The target was a CSD domain-containing protein from Candidatus Aminicenantes bacterium.

Target sequence: MRGMVKFFNVKKGYGFIDREDKQGDIFFHVTDVLESRHLEQNDKVEFEMGEGKNGKKKAVRIRRVK

Starting nanobody, numbered sequentially along the chain: QVKLEESGGGSVQTGGSLRLTCAASGRTSSIFAMGWFRQAPGKEREFVSGIALDFDYVGYADSVKGRFTISRDNAKNTVDLQMNSLKPEDTAIYYCAASERLTIDFPEEDFSYWGQGTQVTVSS

Predicted starting complex, target first:
């Protein structure tokens, strides 16, 4: 799935992705970003849906795309 | 279904404080966000504050930043809005709302569940 980084808190190491399907924003943690890349707001990303807290989904295997 | 009940509204003088509480019941595990909206007489309903459940993310309308604080108590299934330094322009009906999706701008169209509202009146 593709999306765009909407918010990233560098200090706490988490953010949210605006999903291309417009079904709401999805949470991510920096440990789920491949290749240890720094993400920035408006970066285009590709990711998979993974299991998060309380049965809620998060983004995993996240990589920046052009 | 999710049921929302507001409490804590009332009348205060300018500079006063009120604490609003929203209690959520029913199928609350599906809720990603809760928030407060308000509608003054003759105006459109507007966003006041929102909270992303299970994350450390809150949002405020510019007009209330620094004066209002949203918080939650997971043990009580409640979300509170502490309103300090109240002004006459804060006079409105305040609605609690809940959404089964998270958009961190808290757009009103995401919110499917609404309380009946509680009146806040701030006199000069």
């Amino acid at each position: 799935m593709r999306g765009m980084v909407k918010f990233f808190n560098v200090k706490k190491g988490y953010g949210f992705i605006d999903r291309e399907d417009k079904q709401g924003d999805i949470f991510f943690h920096v440990t789920d970003v491949l290749e240890s890349r720094h993400l920035e707001q408006n970066d285009k990303v590709e990711f998979e849906m993974g299991e998060g807290k309380n049965g809620k989904k998060k983004a995993v295997r996240i990589r920046r795309v052009k | 279904q999710v049921k929302l009940e507001e409490s804590g509204g009332g009348s205060v003088q300018t500079g006063g404080s009120l604490r609003l509480t929203c209690a959520a019941s029913g199928r609350t595990s599906s809720i990603f966000a809760m928030g407060w909206f308000r509608q003054a007489p003759g105006k459109e309903r507007e966003f006041v504050s929102g909270i992303a459940l299970d994350f450390d993310y809150v949002g405020y309308a510019d007009s209330v930043k620094g004066r209002f604080t949203i918080s939650r108590d997971n043990a009580k299934n409640t979300v509170d809005l502490q309103m300090n330094s109240l002004k006459p322009e804060d006079t409105a009906i305040y609605y609690c709302a809940a959404s089964e999706r998270l958009t961190i701008d808290f757009p009103e169209e995401d919110f499917s569940y609404w309380g009946q509202g509680t009146q806040v009146t701030v006199s000069s």

All structures and outcomes described here were predicted by a structural model, and although plausible, they have not been checked by experiment.

## Mutant 1: Y57G

Y57G removed the side chain of Tyr57 in the nanobody's CDR2, which lay against the target's Phe7 and Phe16. The modelled interface deteriorated relative to the starting design, which served as the reference. The mutant could not be placed reliably, probably because glycine left those aromatic rings uncovered and loosened the loop.

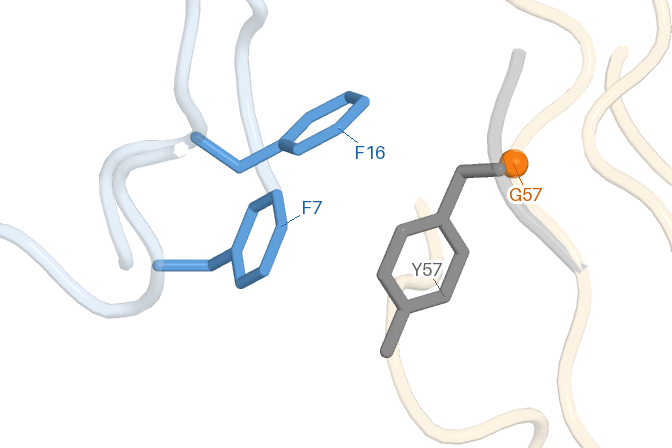
Y57G overlaid on the reference beside the target's Phe7 and Phe16, with the old side chain in gray, the new residue in orange and target residues in blue. The close-ups each come from a single predicted structure, whose polar contacts are dashed; some don't hold up in repeat predictions, and the text doesn't count them.

## Mutant 2: F55E

Phe55, also in CDR2, rested on the target's Phe16 and Phe27. Replacing it with glutamate was predicted to weaken binding. No dependable pose emerged, and a carboxylate was presumably a poor partner for this nonpolar surface.

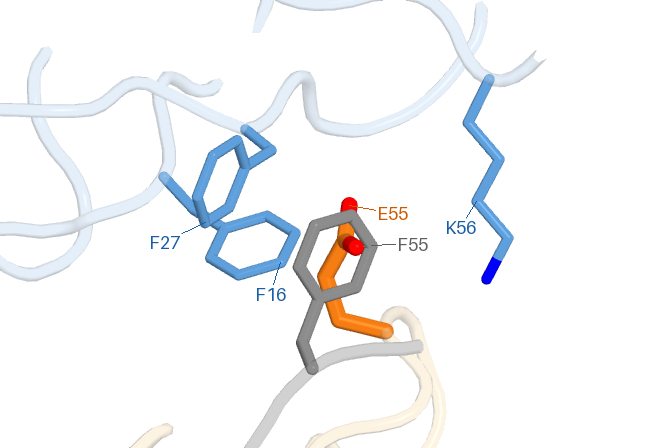
F55E with the target's Phe16, Phe27 and Lys56.

## Mutant 3: R101E

R101E reversed the charge of CDR3's Arg101, which hydrogen-bonded to the backbone of the target's Lys22 and leaned on Gln23. The result was a predicted loss, with the binding geometry left uncertain. Glutamate may have lacked the necessary reach or been repelled by the target's nearby Asp25.

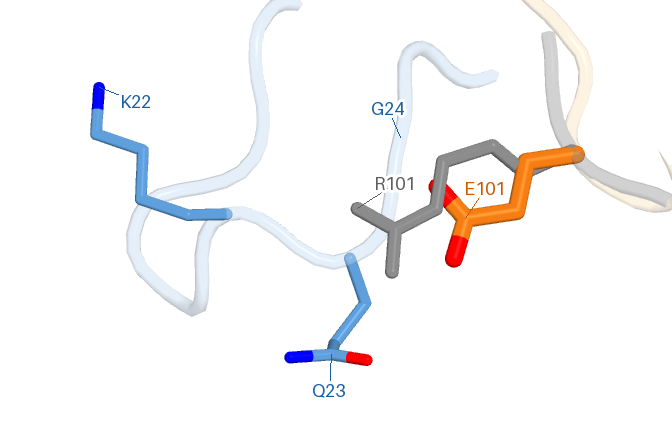
R101E overlaid on the reference, with the target's Lys22, Gln23 and Gly24.

## Mutant 4: D105Y

Asp105 in CDR3 formed a salt bridge with the target's Lys6. With tyrosine there, the nanobody was expected to be a weaker binder. Its position on the target was unresolved, but a bulky neutral ring could not have preserved the charge pairing, which likely mattered.

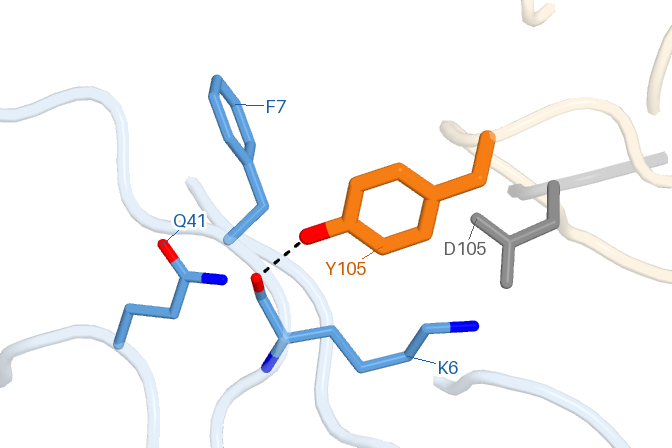
D105Y with the target's Lys6, Phe7 and Gln41.

## Mutant 5: F55L

F55L put leucine in place of the CDR2 ring that contacted the target's Phe16 and Phe27. The modelled interface deteriorated, and no convincing arrangement was found. Since leucine is also nonpolar, this site seemed to need the broad, flat face of an aromatic ring.

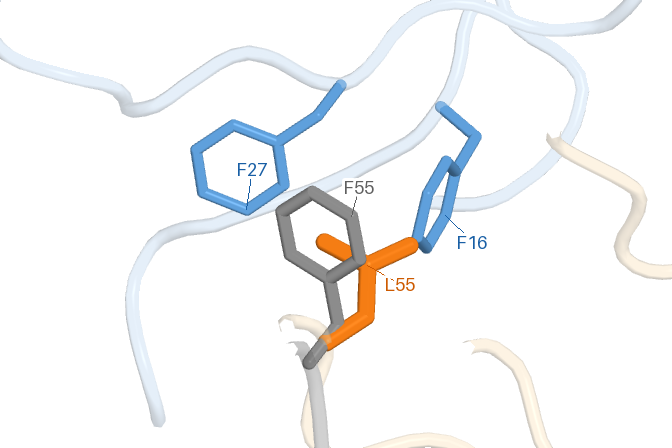
F55L overlaid on the reference, with the target's Phe16 and Phe27.

## Mutant 6: L102W and T103S

These mutations changed neighbours in CDR3. Leu102 sat against the target's Phe16 and shared a backbone hydrogen bond with Asp25, while Thr103 only grazed Lys6, Gly24 and Asp25. Together they were predicted to weaken binding, leaving no trustworthy pose. Tryptophan may have been too large, though its effect could not be separated from serine's.

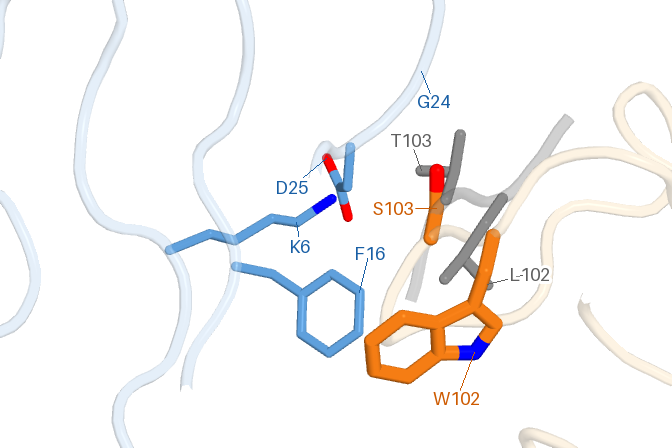
L102W and T103S with the target's Lys6, Phe16, Gly24 and Asp25.

## Mutant 7: R101N

R101N substituted a short, neutral amide for the arginine that reached the target's Lys22 backbone and Gln23. This was a predicted loss, and the complex could not be modelled with confidence. Charge repulsion therefore could not explain both substitutions at this position, and arginine's length or positive charge may have been useful.

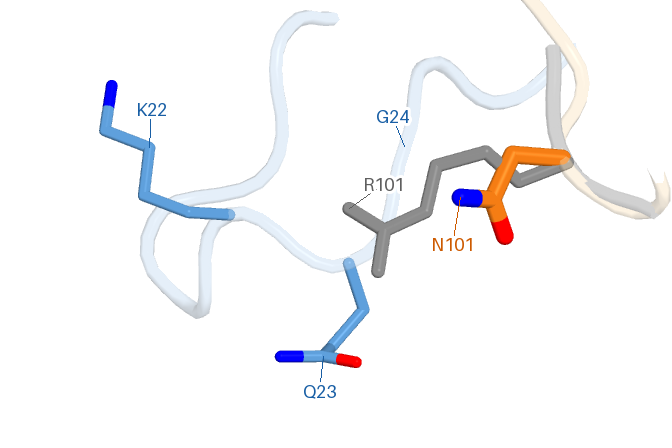
R101N overlaid on the reference, with the target's Lys22, Gln23 and Gly24.

## Mutant 8: D56W

Asp56 in CDR2 paired with the target's Lys12 and made a backbone hydrogen bond to Tyr14. The tryptophan mutant was expected to bind more weakly. Its placement was uncertain, but losing the salt bridge and adding a large ring were both plausible causes.

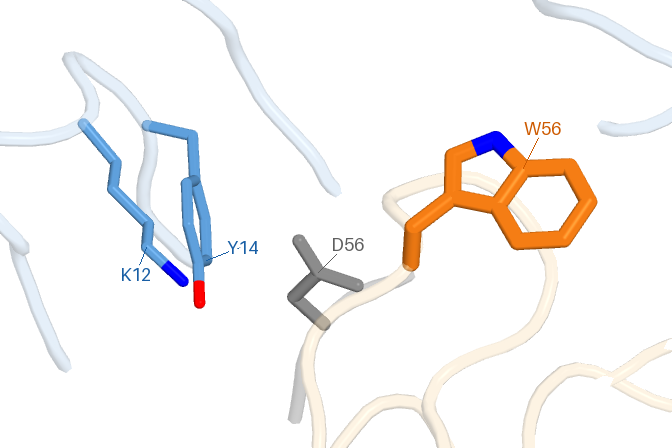
D56W with the target's Lys12 and Tyr14.

## Mutant 9: I104M

I104M altered a CDR3 residue that nestled against the target's Lys6, Phe7 and Phe16 and hydrogen-bonded to Asp25 through its backbone. The modelled interface deteriorated and gave no reliable pose. Flexible methionine probably fitted this patch less snugly than compact, branched isoleucine.

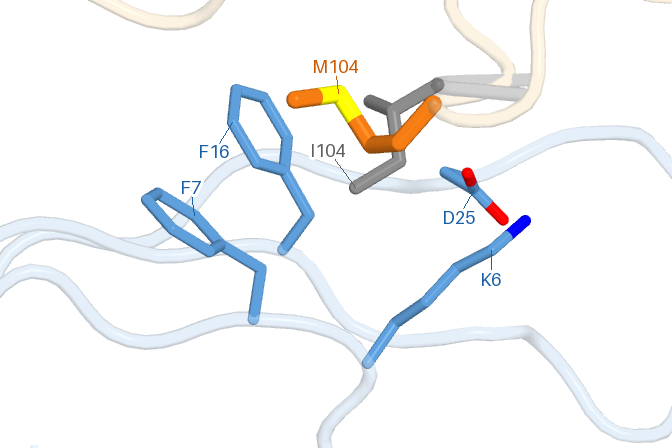
I104M with the target's Lys6, Phe7, Phe16 and Asp25.

## Mutant 10: T103H

T103H introduced an imidazole ring where CDR3's threonine had only brushed the target's Lys6, Gly24 and Asp25. The modelled interface improved, and this mutant became the reference. His103 settled against Gly24 and Asp25, apparently filling space that threonine had left unused.

The nanobody's Arg101 also came to rest on Gly24 but lost its hydrogen bond to Lys22, so that bond appeared dispensable. Its Asp105 now lay near the similarly charged Asp25.

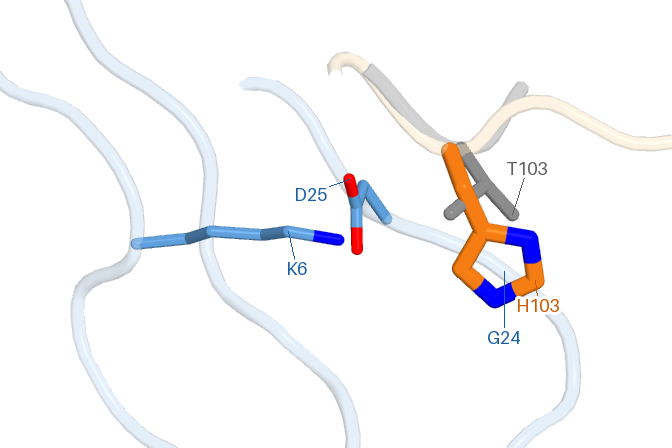
T103H with the target's Lys6, Gly24 and Asp25.

## Mutant 11: L53I and D105E

Leu53 in CDR2 had only glancing contact with the target's Lys56, while Asp105 in CDR3 paired with Lys6 and sat close to Asp25. The two mutations brought a predicted gain and joined T103H in the reference.

Glu105 kept the salt bridge and also lay along Lys6, although it remained near Asp25. Ile53 still made little contact, but the nanobody's Phe55 now reached Lys56. Glutamate's extra length may have helped, but neither mutation was tested alone.

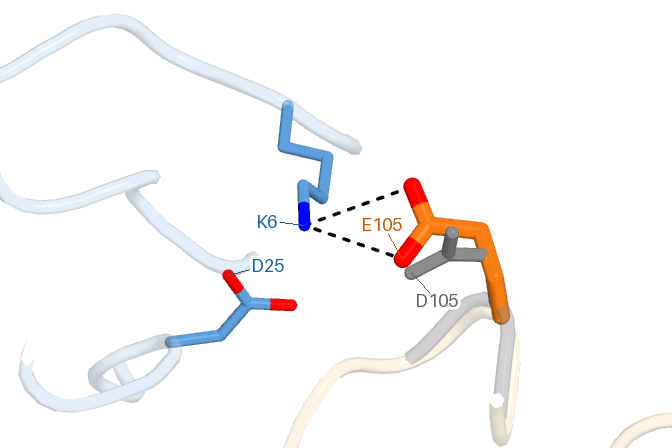
D105E with the target's Lys6 and Asp25.

## Mutant 12: F55Y

F55Y added a hydroxyl to the CDR2 ring that now touched the target's Phe16, Phe27 and Lys56. Predicted binding was essentially unchanged, and the reference kept phenylalanine. Tyr55 stayed on both target rings, although it lost the Lys56 contact. Set beside the glutamate and leucine mutants, this suggested that aromatic character was what counted.

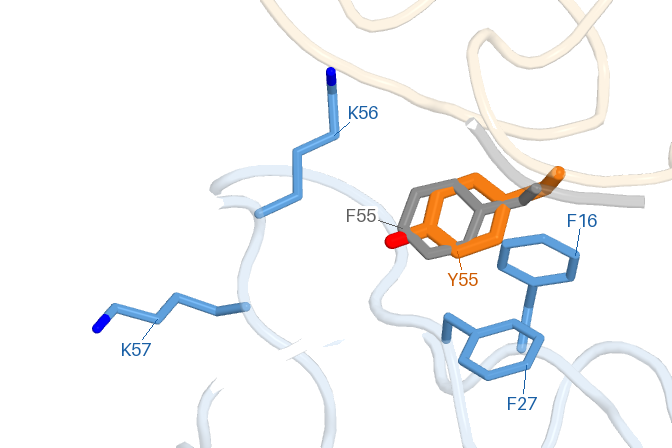
F55Y with the target's Phe16, Phe27, Lys56 and Lys57.

## Mutant 13: Y57D and L102N

Polar residues replaced CDR2's Tyr57, which covered the target's Phe7 and Phe16, and CDR3's Leu102, which met Phe16 and the Asp25 backbone. The mutant was expected to be a much weaker binder and had no credible pose. Both mutations stripped nonpolar cover from Phe16, a likely cause, though their separate shares were unknown.

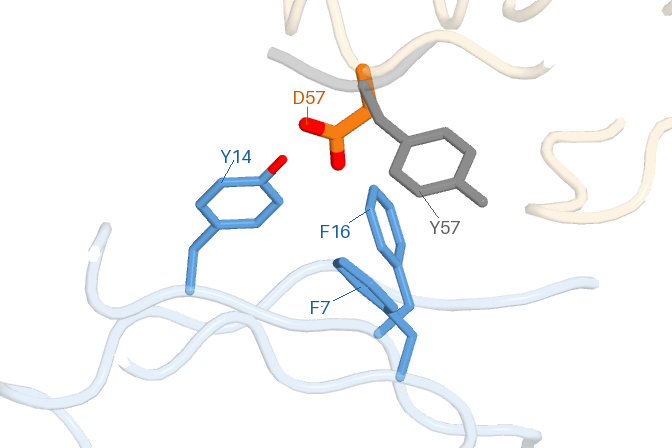
Y57D overlaid on the reference, with the target's Phe7, Tyr14 and Phe16.

## Mutant 14: S29D and E105S

Ser29 in CDR1 skimmed the target's Lys56, while Glu105 in CDR3 lay along Lys6 in a salt bridge, close to Asp25. Mutating both was predicted to weaken binding.

Asp29 formed no salt bridge with Lys56, and Ser105 scarcely reached Lys6, although the nanobody's His103 gained contact with Asp25. As with D105Y, losing the charge pair was a likely cause, but S29D may have contributed.

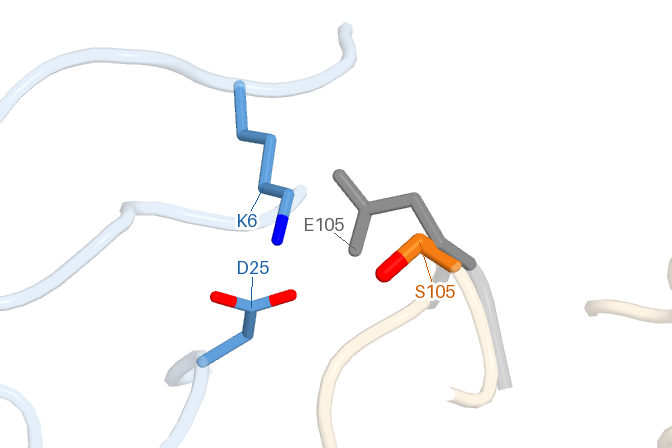
E105S with the target's Lys6 and Asp25.

## Mutant 15: L102T

L102T placed a smaller, polar residue where CDR3's leucine met the target's Phe16 and bonded to the Asp25 backbone. The modelled interface deteriorated sharply. Thr102 kept the backbone bond and added a hydrogen bond to that same backbone, but no longer covered Phe16.

Elsewhere, the nanobody's Phe32 shifted from Lys56 to Phe16, Asp54 drew back from Asn54, Phe55 left Lys56, and Asp56 pressed closer to Lys12 and Tyr14. The added polar bond apparently could not replace leucine's nonpolar fit.

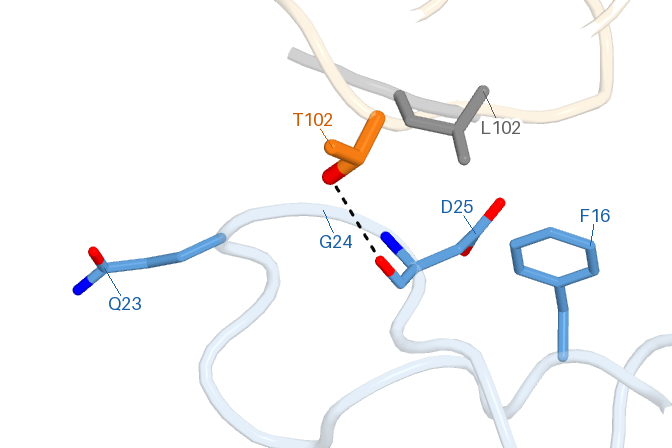
L102T with the target's Phe16, Gln23, Gly24 and Asp25.

## Mutant 16: D54E

D54E lengthened CDR2's Asp54, which sat against the target's Asn54 and Lys56, hydrogen-bonding to the former and forming a salt bridge with the latter. The outcome was a predicted loss. Glu54 retained the hydrogen bond and still touched Lys56, but the salt bridge and close fit against Asn54 disappeared. The longer side chain probably misplaced the charge, and a new backbone hydrogen bond from the nanobody's Ser29 to Lys56 did not compensate.

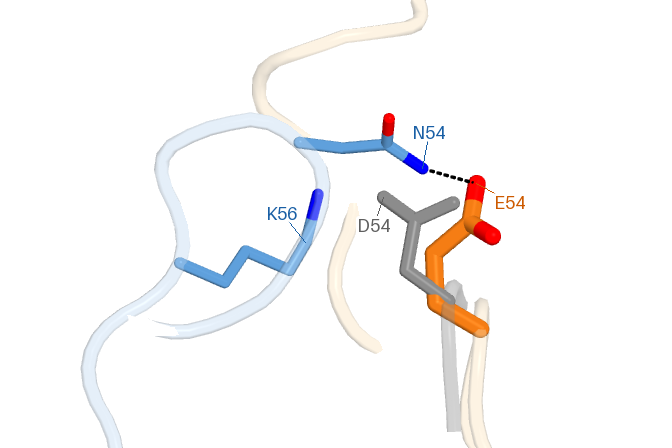
D54E with the target's Asn54 and Lys56.

## Mutant 17: F32Y

Phe32 in CDR1 lay against the target's Lys56. Changing it to tyrosine was predicted to strengthen binding, and the mutation was kept. Tyr32 preserved that contact while its hydroxyl reached the backbone of the target's Lys57, likely adding a polar anchor without sacrificing the ring's fit.

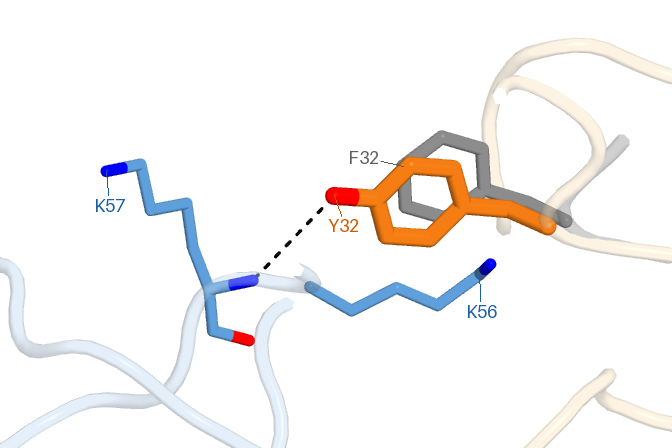
F32Y with the target's Lys56 and Lys57.

## What the predictions favored

The best design carried F32Y, L53I, T103H and D105E. It was expected to be a much stronger binder than the starting nanobody, although its interface was modelled with only moderate confidence.

Final sequence: QVKLEESGGGSVQTGGSLRLTCAASGRTSSIYAMGWFRQAPGKEREFVSGIAIDFDYVGYADSVKGRFTISRDNAKNTVDLQMNSLKPEDTAIYYCAASERLHIEFPEEDFSYWGQGTQVTVSS

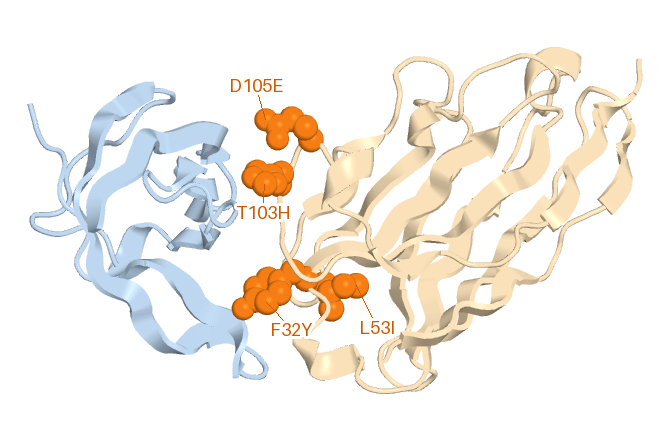
The whole final complex, with the target in pale blue, the nanobody in pale orange and the side chains that differ from the start as orange spheres.

The predictions favored nonpolar cover for the target's Phe7, Phe16 and Phe27. On the binder, that meant a ring at position 55, either phenylalanine or tyrosine, together with Tyr57, Leu102 and Ile104. The backbones of the last two also anchored CDR3 to the target's Asp25.

Around this core, the models favored acids placed to meet the target's lysines: Asp54 for Lys56, Asp56 for Lys12, and an acid at 105 for Lys6, with glutamate retained alongside Ile53. At the edges, the binder's His103 against the target's Gly24, and Tyr32 against Lys56 and the Lys57 backbone, each brought a predicted gain. Arg101 was preferred to glutamate or asparagine, although the final contacts did not explain why.

The changes to avoid, on these predictions, were shrinking the core residues or giving them acidic or small polar replacements, removing the acids, and assuming that similar side chains were interchangeable. Even F55L, I104M and D54E were each predicted to weaken binding.